# A minibinder for a beta-galactosidase beta subunit

The target is the beta subunit of a Spirochaetia beta-galactosidase, or possibly one domain of it.

Target sequence: MLLDLLDNLEWYRLLHPKMQTVIDILDRSLPYEDAVGQHRVDNLSYQILTYMTDEQGVMQSAAERQLHVMLEGEELFSLQDDGQPLVVARFTVSSFVLVAKGEVYRHQQVLNTSCAVKKVVFRLPESEL

Starting minibinder, 63 residues: NRRRFLLMVRRDKETGYTYFVYMVRDEDTGDDDIYLAVYDKNGNLVSERIITPDEFIEIIREF

Predicted structure:
């Protein structure tokens, strides 16, 4: 799991061939105006999610490499290992979280007070290059 | 005043080793240092060293 400020996303440009496309989409503010659901721009798939945070949150496994960008709200985001939190992080607006394929994480969990969250999740599968 | 930011955490399931990367920012000078800390399967610190930004990118490419 990688966590950094969105302003630093350009430093990670070489991690994936589509990272520049992610940066361009964010610079155009497309996810901020996009409807909830699945989207595709320049062969890059992403999903807009909205939910209310709660005490439990939701545990998920990453089927592919995923880049989470917080658009509105805040949550606790934790990397899980054998059903226990290895790291718990504050995931807020102007930050991103990169989750590796096969990592188990918990999200949608209250950080301070239950709030509405809007986030974008970009799918960044392993590429041959 | 120095601030510490977690950048990365990874668990190697085969060895049980845990890798942390964090940044330490000196708020007075604006200097940033990136640290790699490695812990064994029992949670003991094996090594901690300053790494370059290029070394950090190489580590993440293995994701």

The site includes the target's opening strand (Met1 to Asp4), a strand surface bearing Leu79, Asp81, Leu86 and Val87, and a helical patch around Tyr12 and Leu15. All structures and changes in binding here come from calculation, not experiment. Each mutant is made from, and compared with, the best binder so far, called the incumbent.

## The binder's helix and first strand

What does F56V do to a helix position that rests against target Leu2 and Tyr12?

Prediction: Affinity is computed to be far lower, and the binder cannot be placed reliably. Valine is probably too small to replace the ring.

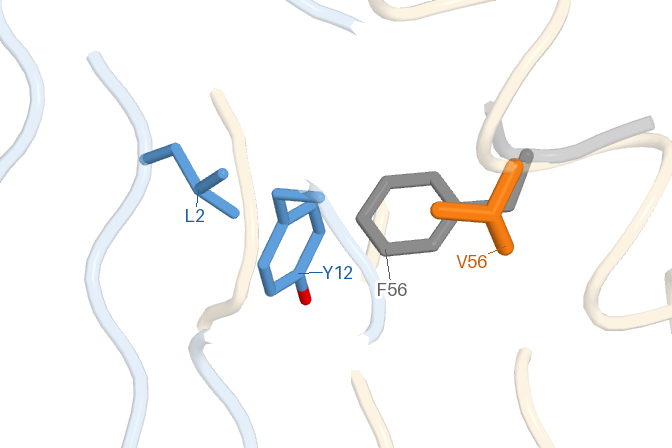
F56V beside target Leu2 and Tyr12, with the old side chain gray, the new one orange and target residues blue. Throughout, dashed lines are the polar contacts of just the one model drawn; the text counts only contacts that most of the models share.

How do L7R, F20Y and I60V fare together? Binder Leu7 shares a backbone hydrogen bond with target Leu3, Phe20 touches target Val87, and Ile60 meets target Leu2, Tyr12 and Leu15.

Prediction: The calculation favors this mutant, which becomes the incumbent. Arg7 keeps the backbone bond and adds a salt bridge to target Asp4, while binder Leu6 gains target Leu3. Tyr20 and Val60 make less contact than their predecessors, so the bridge is a plausible, though not isolated, cause.

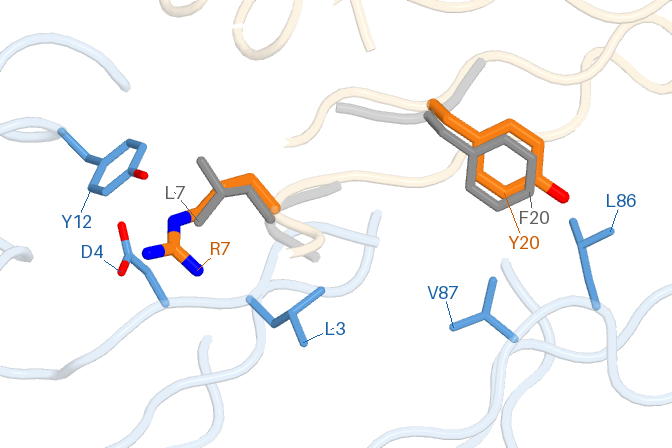
L7R and F20Y with target Leu3, Asp4 and Val87.

What follows from R7A, Y20N and F56Y? Binder Arg7 pairs with target Asp4, Tyr20 grazes target Leu86 and Val87, and Phe56 covers target Leu2 and Tyr12.

Prediction: These edits are expected to destabilize the complex greatly. Ala7 loses the bridge, Asn20 makes no lasting contact, and Tyr56 hydrogen-bonds to target Tyr12 but leaves Leu2, as does binder Val60. Those losses may outweigh new packing by binder Phe5.

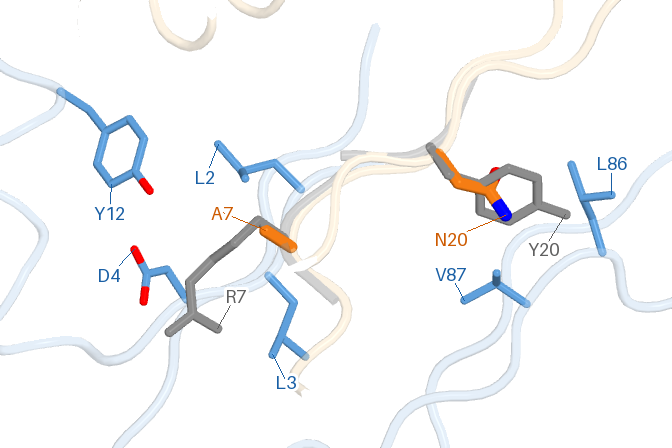
R7A and Y20N with target Asp4, Leu86 and Val87.

What about L6R, V60G and R61V? Binder Leu6 lies against target Leu3 and Val87, Val60 against target Leu2 and Leu15, and Arg61 against that same Leu15.

Prediction: The calculation strongly disfavors the mutant and settles on no dependable arrangement. A charge among nonpolar neighbors, or a flexible glycine in the helix, could be responsible.

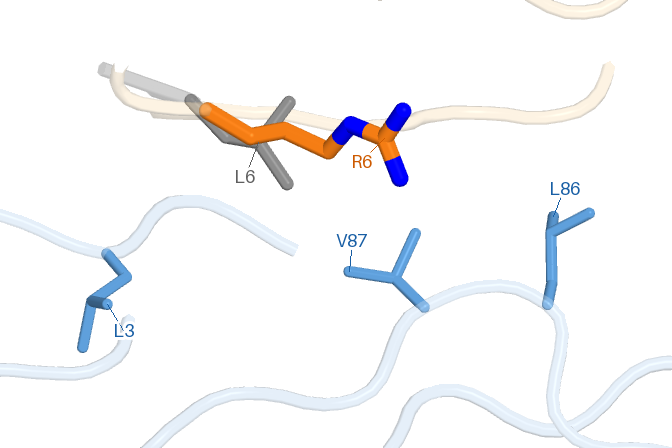
L6R with target Leu3, Leu86 and Val87.

Do L6W, R61M and F63L matter? Binder Leu6 touches target Leu3 and Val87, Arg61 meets target Leu15, and Phe63 just brushes target Ala100.

Prediction: Computed affinity hardly moves, and the incumbent stays. Trp6 additionally reaches target Met1 and Ala89, Met61 adds target Leu14, and Leu63 makes only glancing contacts. The broader contact brings no evident benefit.

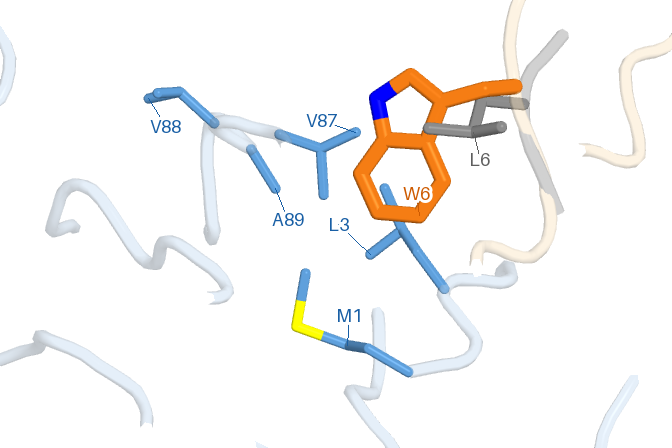
L6W with target Met1, Leu3, Val87 and Ala89.

What happens with R7H, M8F and F56M? Binder Arg7 bridges to target Asp4, Met8 touches target Leu2, and Phe56 contacts target Leu2 and Tyr12.

Prediction: The combination is predicted to be very harmful, leaving no trustworthy bound structure. It may disturb both the charge pair and the packing around target Leu2.

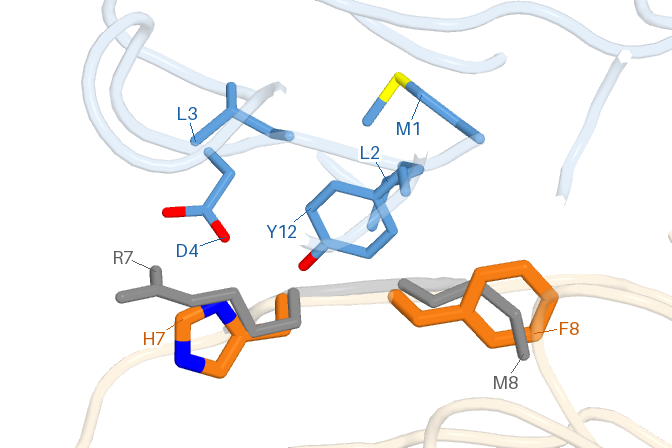
R7H and M8F with target Leu2, Asp4 and Tyr12.

Does P53F make a difference, at a helix position with no persistent target contact?

Prediction: Modelled affinity is higher, and the edit joins the incumbent. Phe53 lies against target Trp11, and this meeting of aromatic rings probably extends the helix's nonpolar footprint.

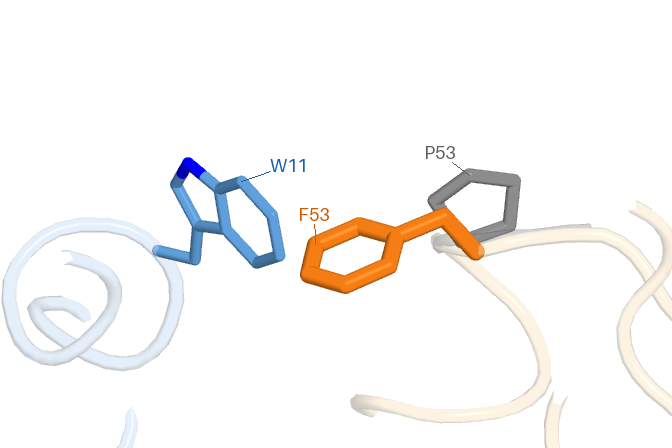
P53F with target Trp11.

## Charge pairs and the helical patch

What does R11K change, where binder Arg11 forms a salt bridge with target Asp81 and leans on Leu86?

Prediction: The edit is expected to be harmless but is not kept. Lys11 loses the Leu86 contact and retains the bridge, suggesting that charge matters more than exact shape here.

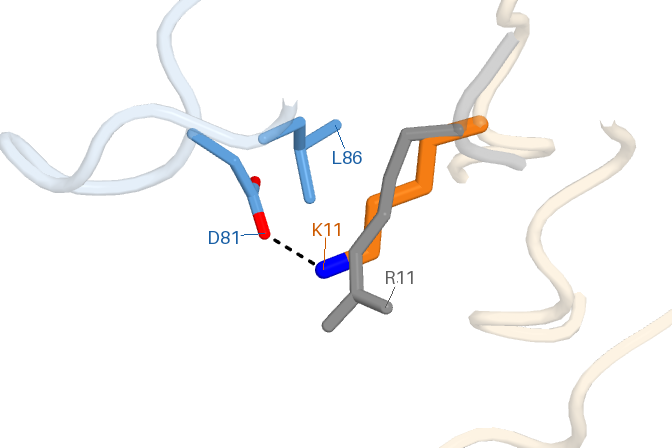
R11K with target Asp81 and Leu86.

How about T29D, I57F and V60I? Binder Thr29 sits in a loop without stable target contact, Ile57 touches target Tyr12, and Val60 meets target Leu2 and Leu15.

Prediction: The calculation has no real preference, so the incumbent remains. Phe57 shifts to target Leu14 and Leu15, Ile60 picks up target Tyr12, and Asp29 stays unengaged. Packing seems mostly redistributed.

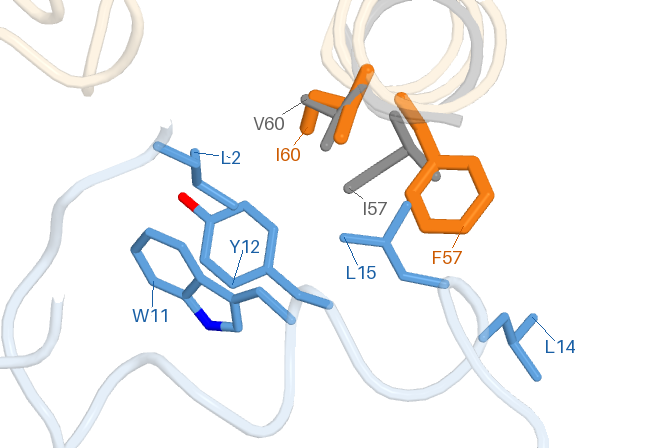
V60I and I57F with target Leu2, Tyr12, Leu14 and Leu15.

What comes of R7P, given binder Arg7's backbone bond to target Leu3 and bridge to Asp4?

Prediction: Much lower affinity is computed. A backbone bond survives, but the bridge disappears and binder Leu6, Val9 and Phe56 lose packing on the target's opening strand. Proline lacks an amide hydrogen and probably also distorts the strand pairing.

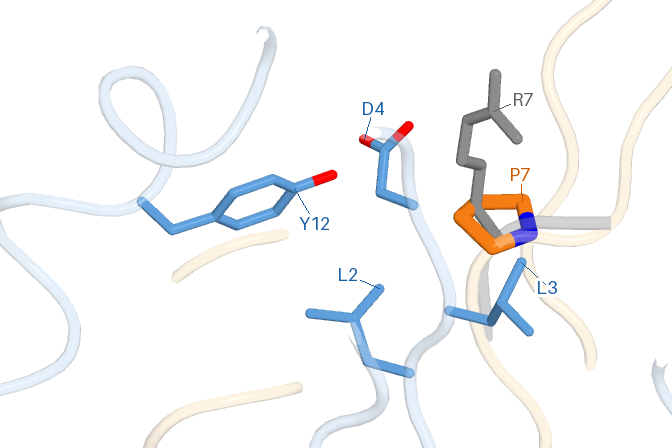
R7P with target Leu2, Leu3 and Asp4.

And R7T, replacing that same partner of target Leu3 and Asp4?

Prediction: This edit is disfavored by the calculation. Thr7 keeps the backbone bond without the bridge, and neighboring strand packing thins. Because threonine generally suits strands, the result points to the value of arginine's charge and reach.

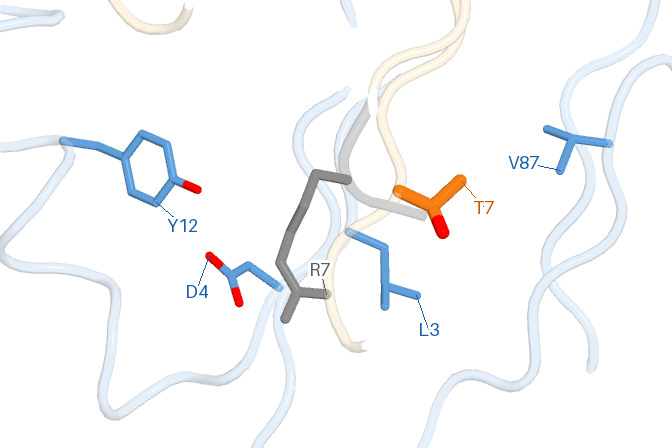
R7T with target Leu3 and Asp4.

What is the effect of R61K, where binder Arg61 rests on target Leu15?

Prediction: The edit is computed to be neutral and is not carried forward. Lys61 only skims target Leu14 and Leu15, so close packing here appears dispensable.

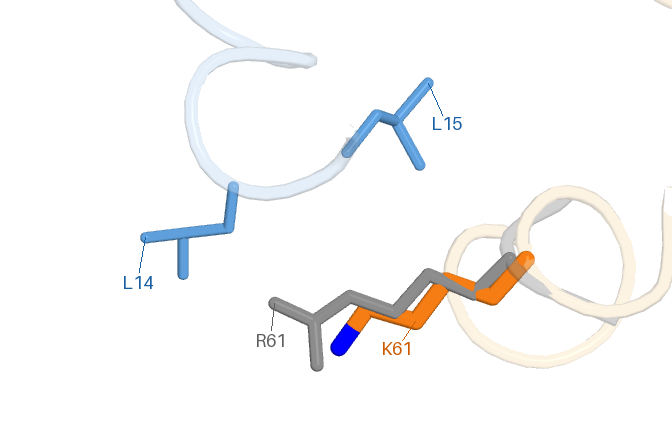
R61K with target Leu14 and Leu15.

## Nonpolar contacts along the strand and helix

How do R7L, V9M and I57Y fare? Binder Arg7 pairs with target Asp4, and Ile57 touches target Tyr12. Binder Val9 bonds to the backbone of target Met1 and nestles among Met1, Leu79, Leu86 and Val87.

Prediction: Severe destabilization is predicted, with no credible placement of the binder. Removing the bridge while crowding position 9 is a possible explanation.

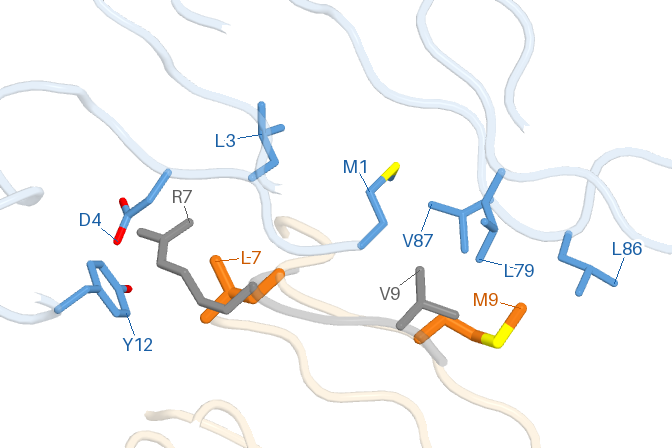
V9M and R7L with target Met1, Asp4, Leu79, Leu86 and Val87.

What do K13V, F53L and R61Y bring? Binder Lys13, in a loop, has no regular target partner, Phe53 touches target Trp11, and Arg61 touches target Leu15.

Prediction: Modelled affinity is lower. Val13 remains unengaged, Leu53 still meets target Trp11, and Tyr61 adds target Leu14. The contacts do not explain the decline.

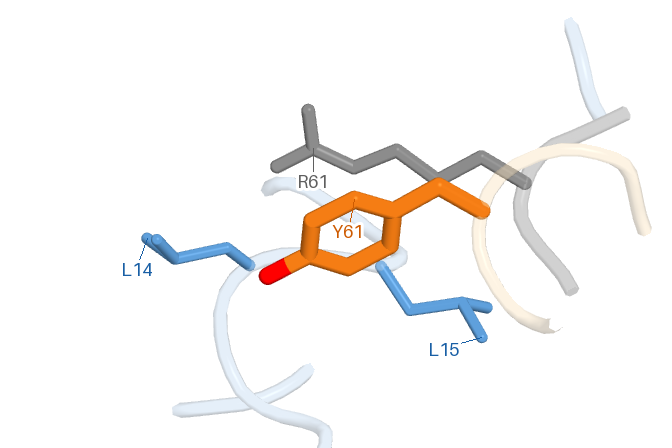
R61Y with target Leu14 and Leu15.

What does V9Y alone do amid target Met1, Leu79, Leu86 and Val87?

Prediction: The calculation disfavors it heavily. Tyr9 keeps the backbone bond but stops packing against target Met1, while binder Arg11 and Thr18 lose packing on target Asp81 and Leu86, respectively. The bulky ring probably pushes its neighbors away.

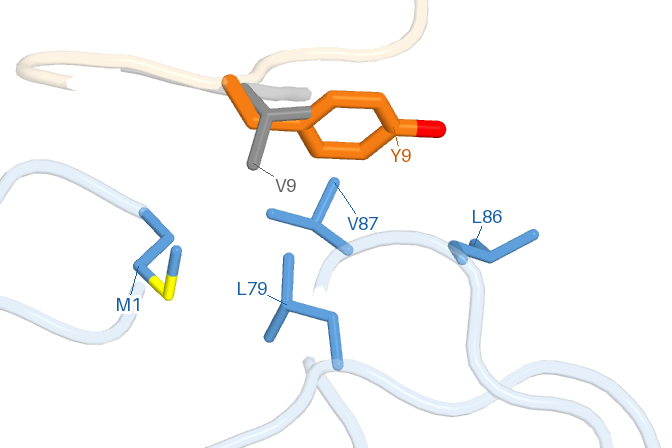
V9Y with target Met1, Leu79, Leu86 and Val87.

What results from R11K, I57L and R61K? Binder Arg11 contacts target Asp81 and Leu86, Ile57 meets target Tyr12, and Arg61 meets target Leu15.

Prediction: Computed affinity is essentially unchanged, and the incumbent stands. Lys11 retains the bridge, and Leu57 and Lys61 keep their partners, presumably because each edit preserves the side chain's character.

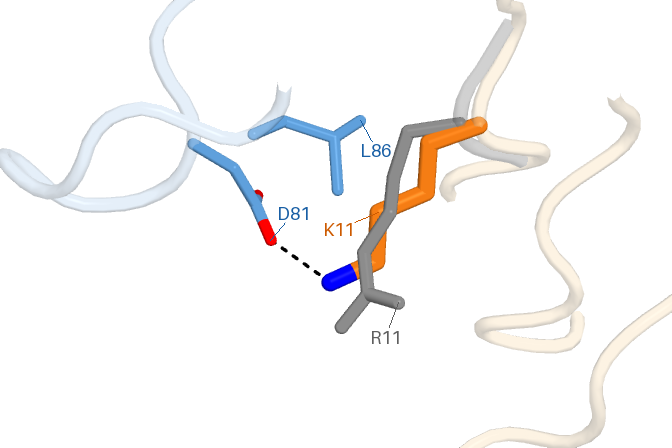
R11K with target Asp81 and Leu86.

Where do R7L, R11Y and I57F lead? Binder Arg7 and Arg11 pair with target Asp4 and Asp81, and Ile57 touches target Tyr12.

Prediction: The mutant is expected to have far lower affinity, and its bound geometry is uncertain. Neither leucine nor tyrosine supplies a positive charge for the aspartates, which likely contributes.

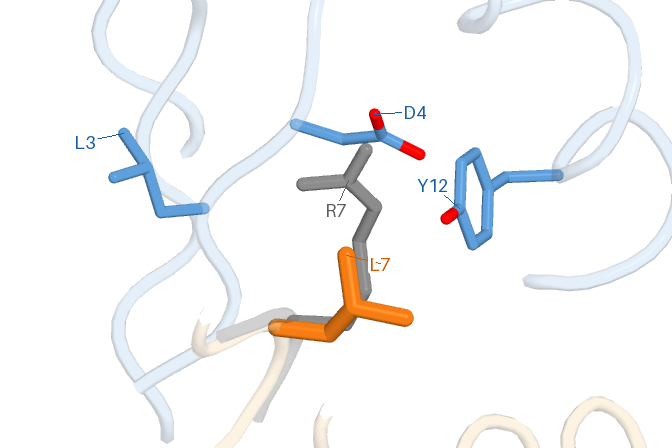
R7L with target Leu3, Asp4 and Tyr12.

What about M8L, I57M and F63L? Binder Met8 now only grazes target Met1, Leu2 and Leu3, Ile57 touches target Tyr12, and Phe63 brushes target Ala100.

Prediction: The edits are computed to be helpful and enter the incumbent. Leu8 settles against target Leu2, Met57 keeps target Tyr12, and Leu63 makes a backbone hydrogen bond to target Arg65. Firmer strand packing may contribute, but no edit is tested alone.

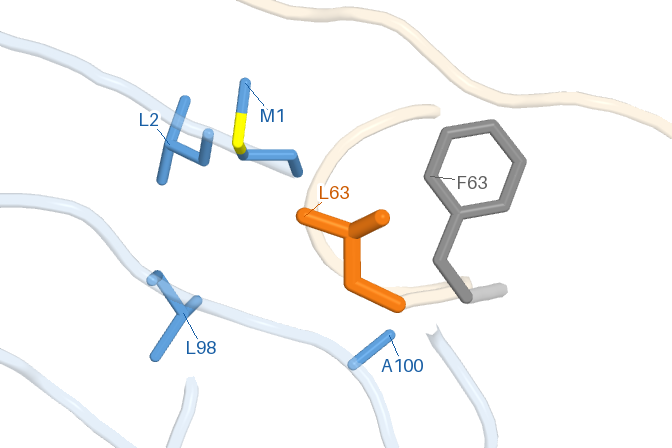
F63L with target Met1, Leu2, Leu98 and Ala100.

## The whole interface

The best design carries L7R, M8L, F20Y, P53F, I57M, I60V and F63L. The calculation favors it greatly over the start and models its interface with confidence.

Final sequence: NRRRFLRLVRRDKETGYTYYVYMVRDEDTGDDDIYLAVYDKNGNLVSERIITFDEFMEIVREL

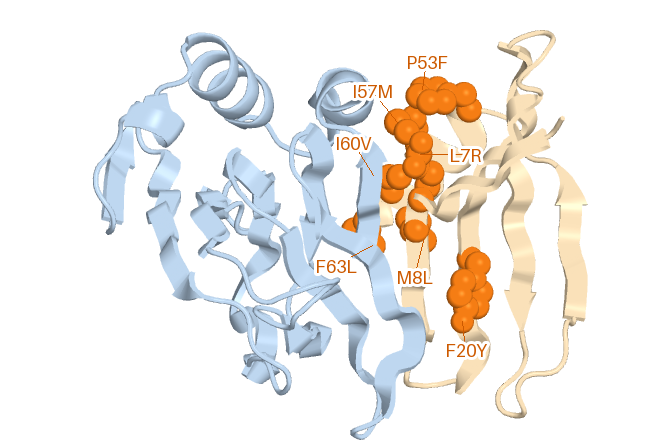
The final complex, with the target pale blue, the binder pale orange and side chains that differ from the start as orange spheres.

The predictions favor a binder strand whose positions 7 and 9 pair with the backbone of target Leu3 and Met1. That strand does best with arginine at 7 for target Asp4, compact valine at 9 for target Leu79, Leu86 and Val87, arginine or lysine at 11 for target Asp81, and nonpolar residues at 6 and 8.

On the binder's helix, they favor phenylalanine at 53 for target Trp11, phenylalanine at 56 for target Leu2 and Tyr12, and valine or isoleucine at 60. Positions 57 and 61 appear more tolerant. The clearest things to avoid are proline or threonine at 7, a bulky ring at 9 and a small side chain at 56.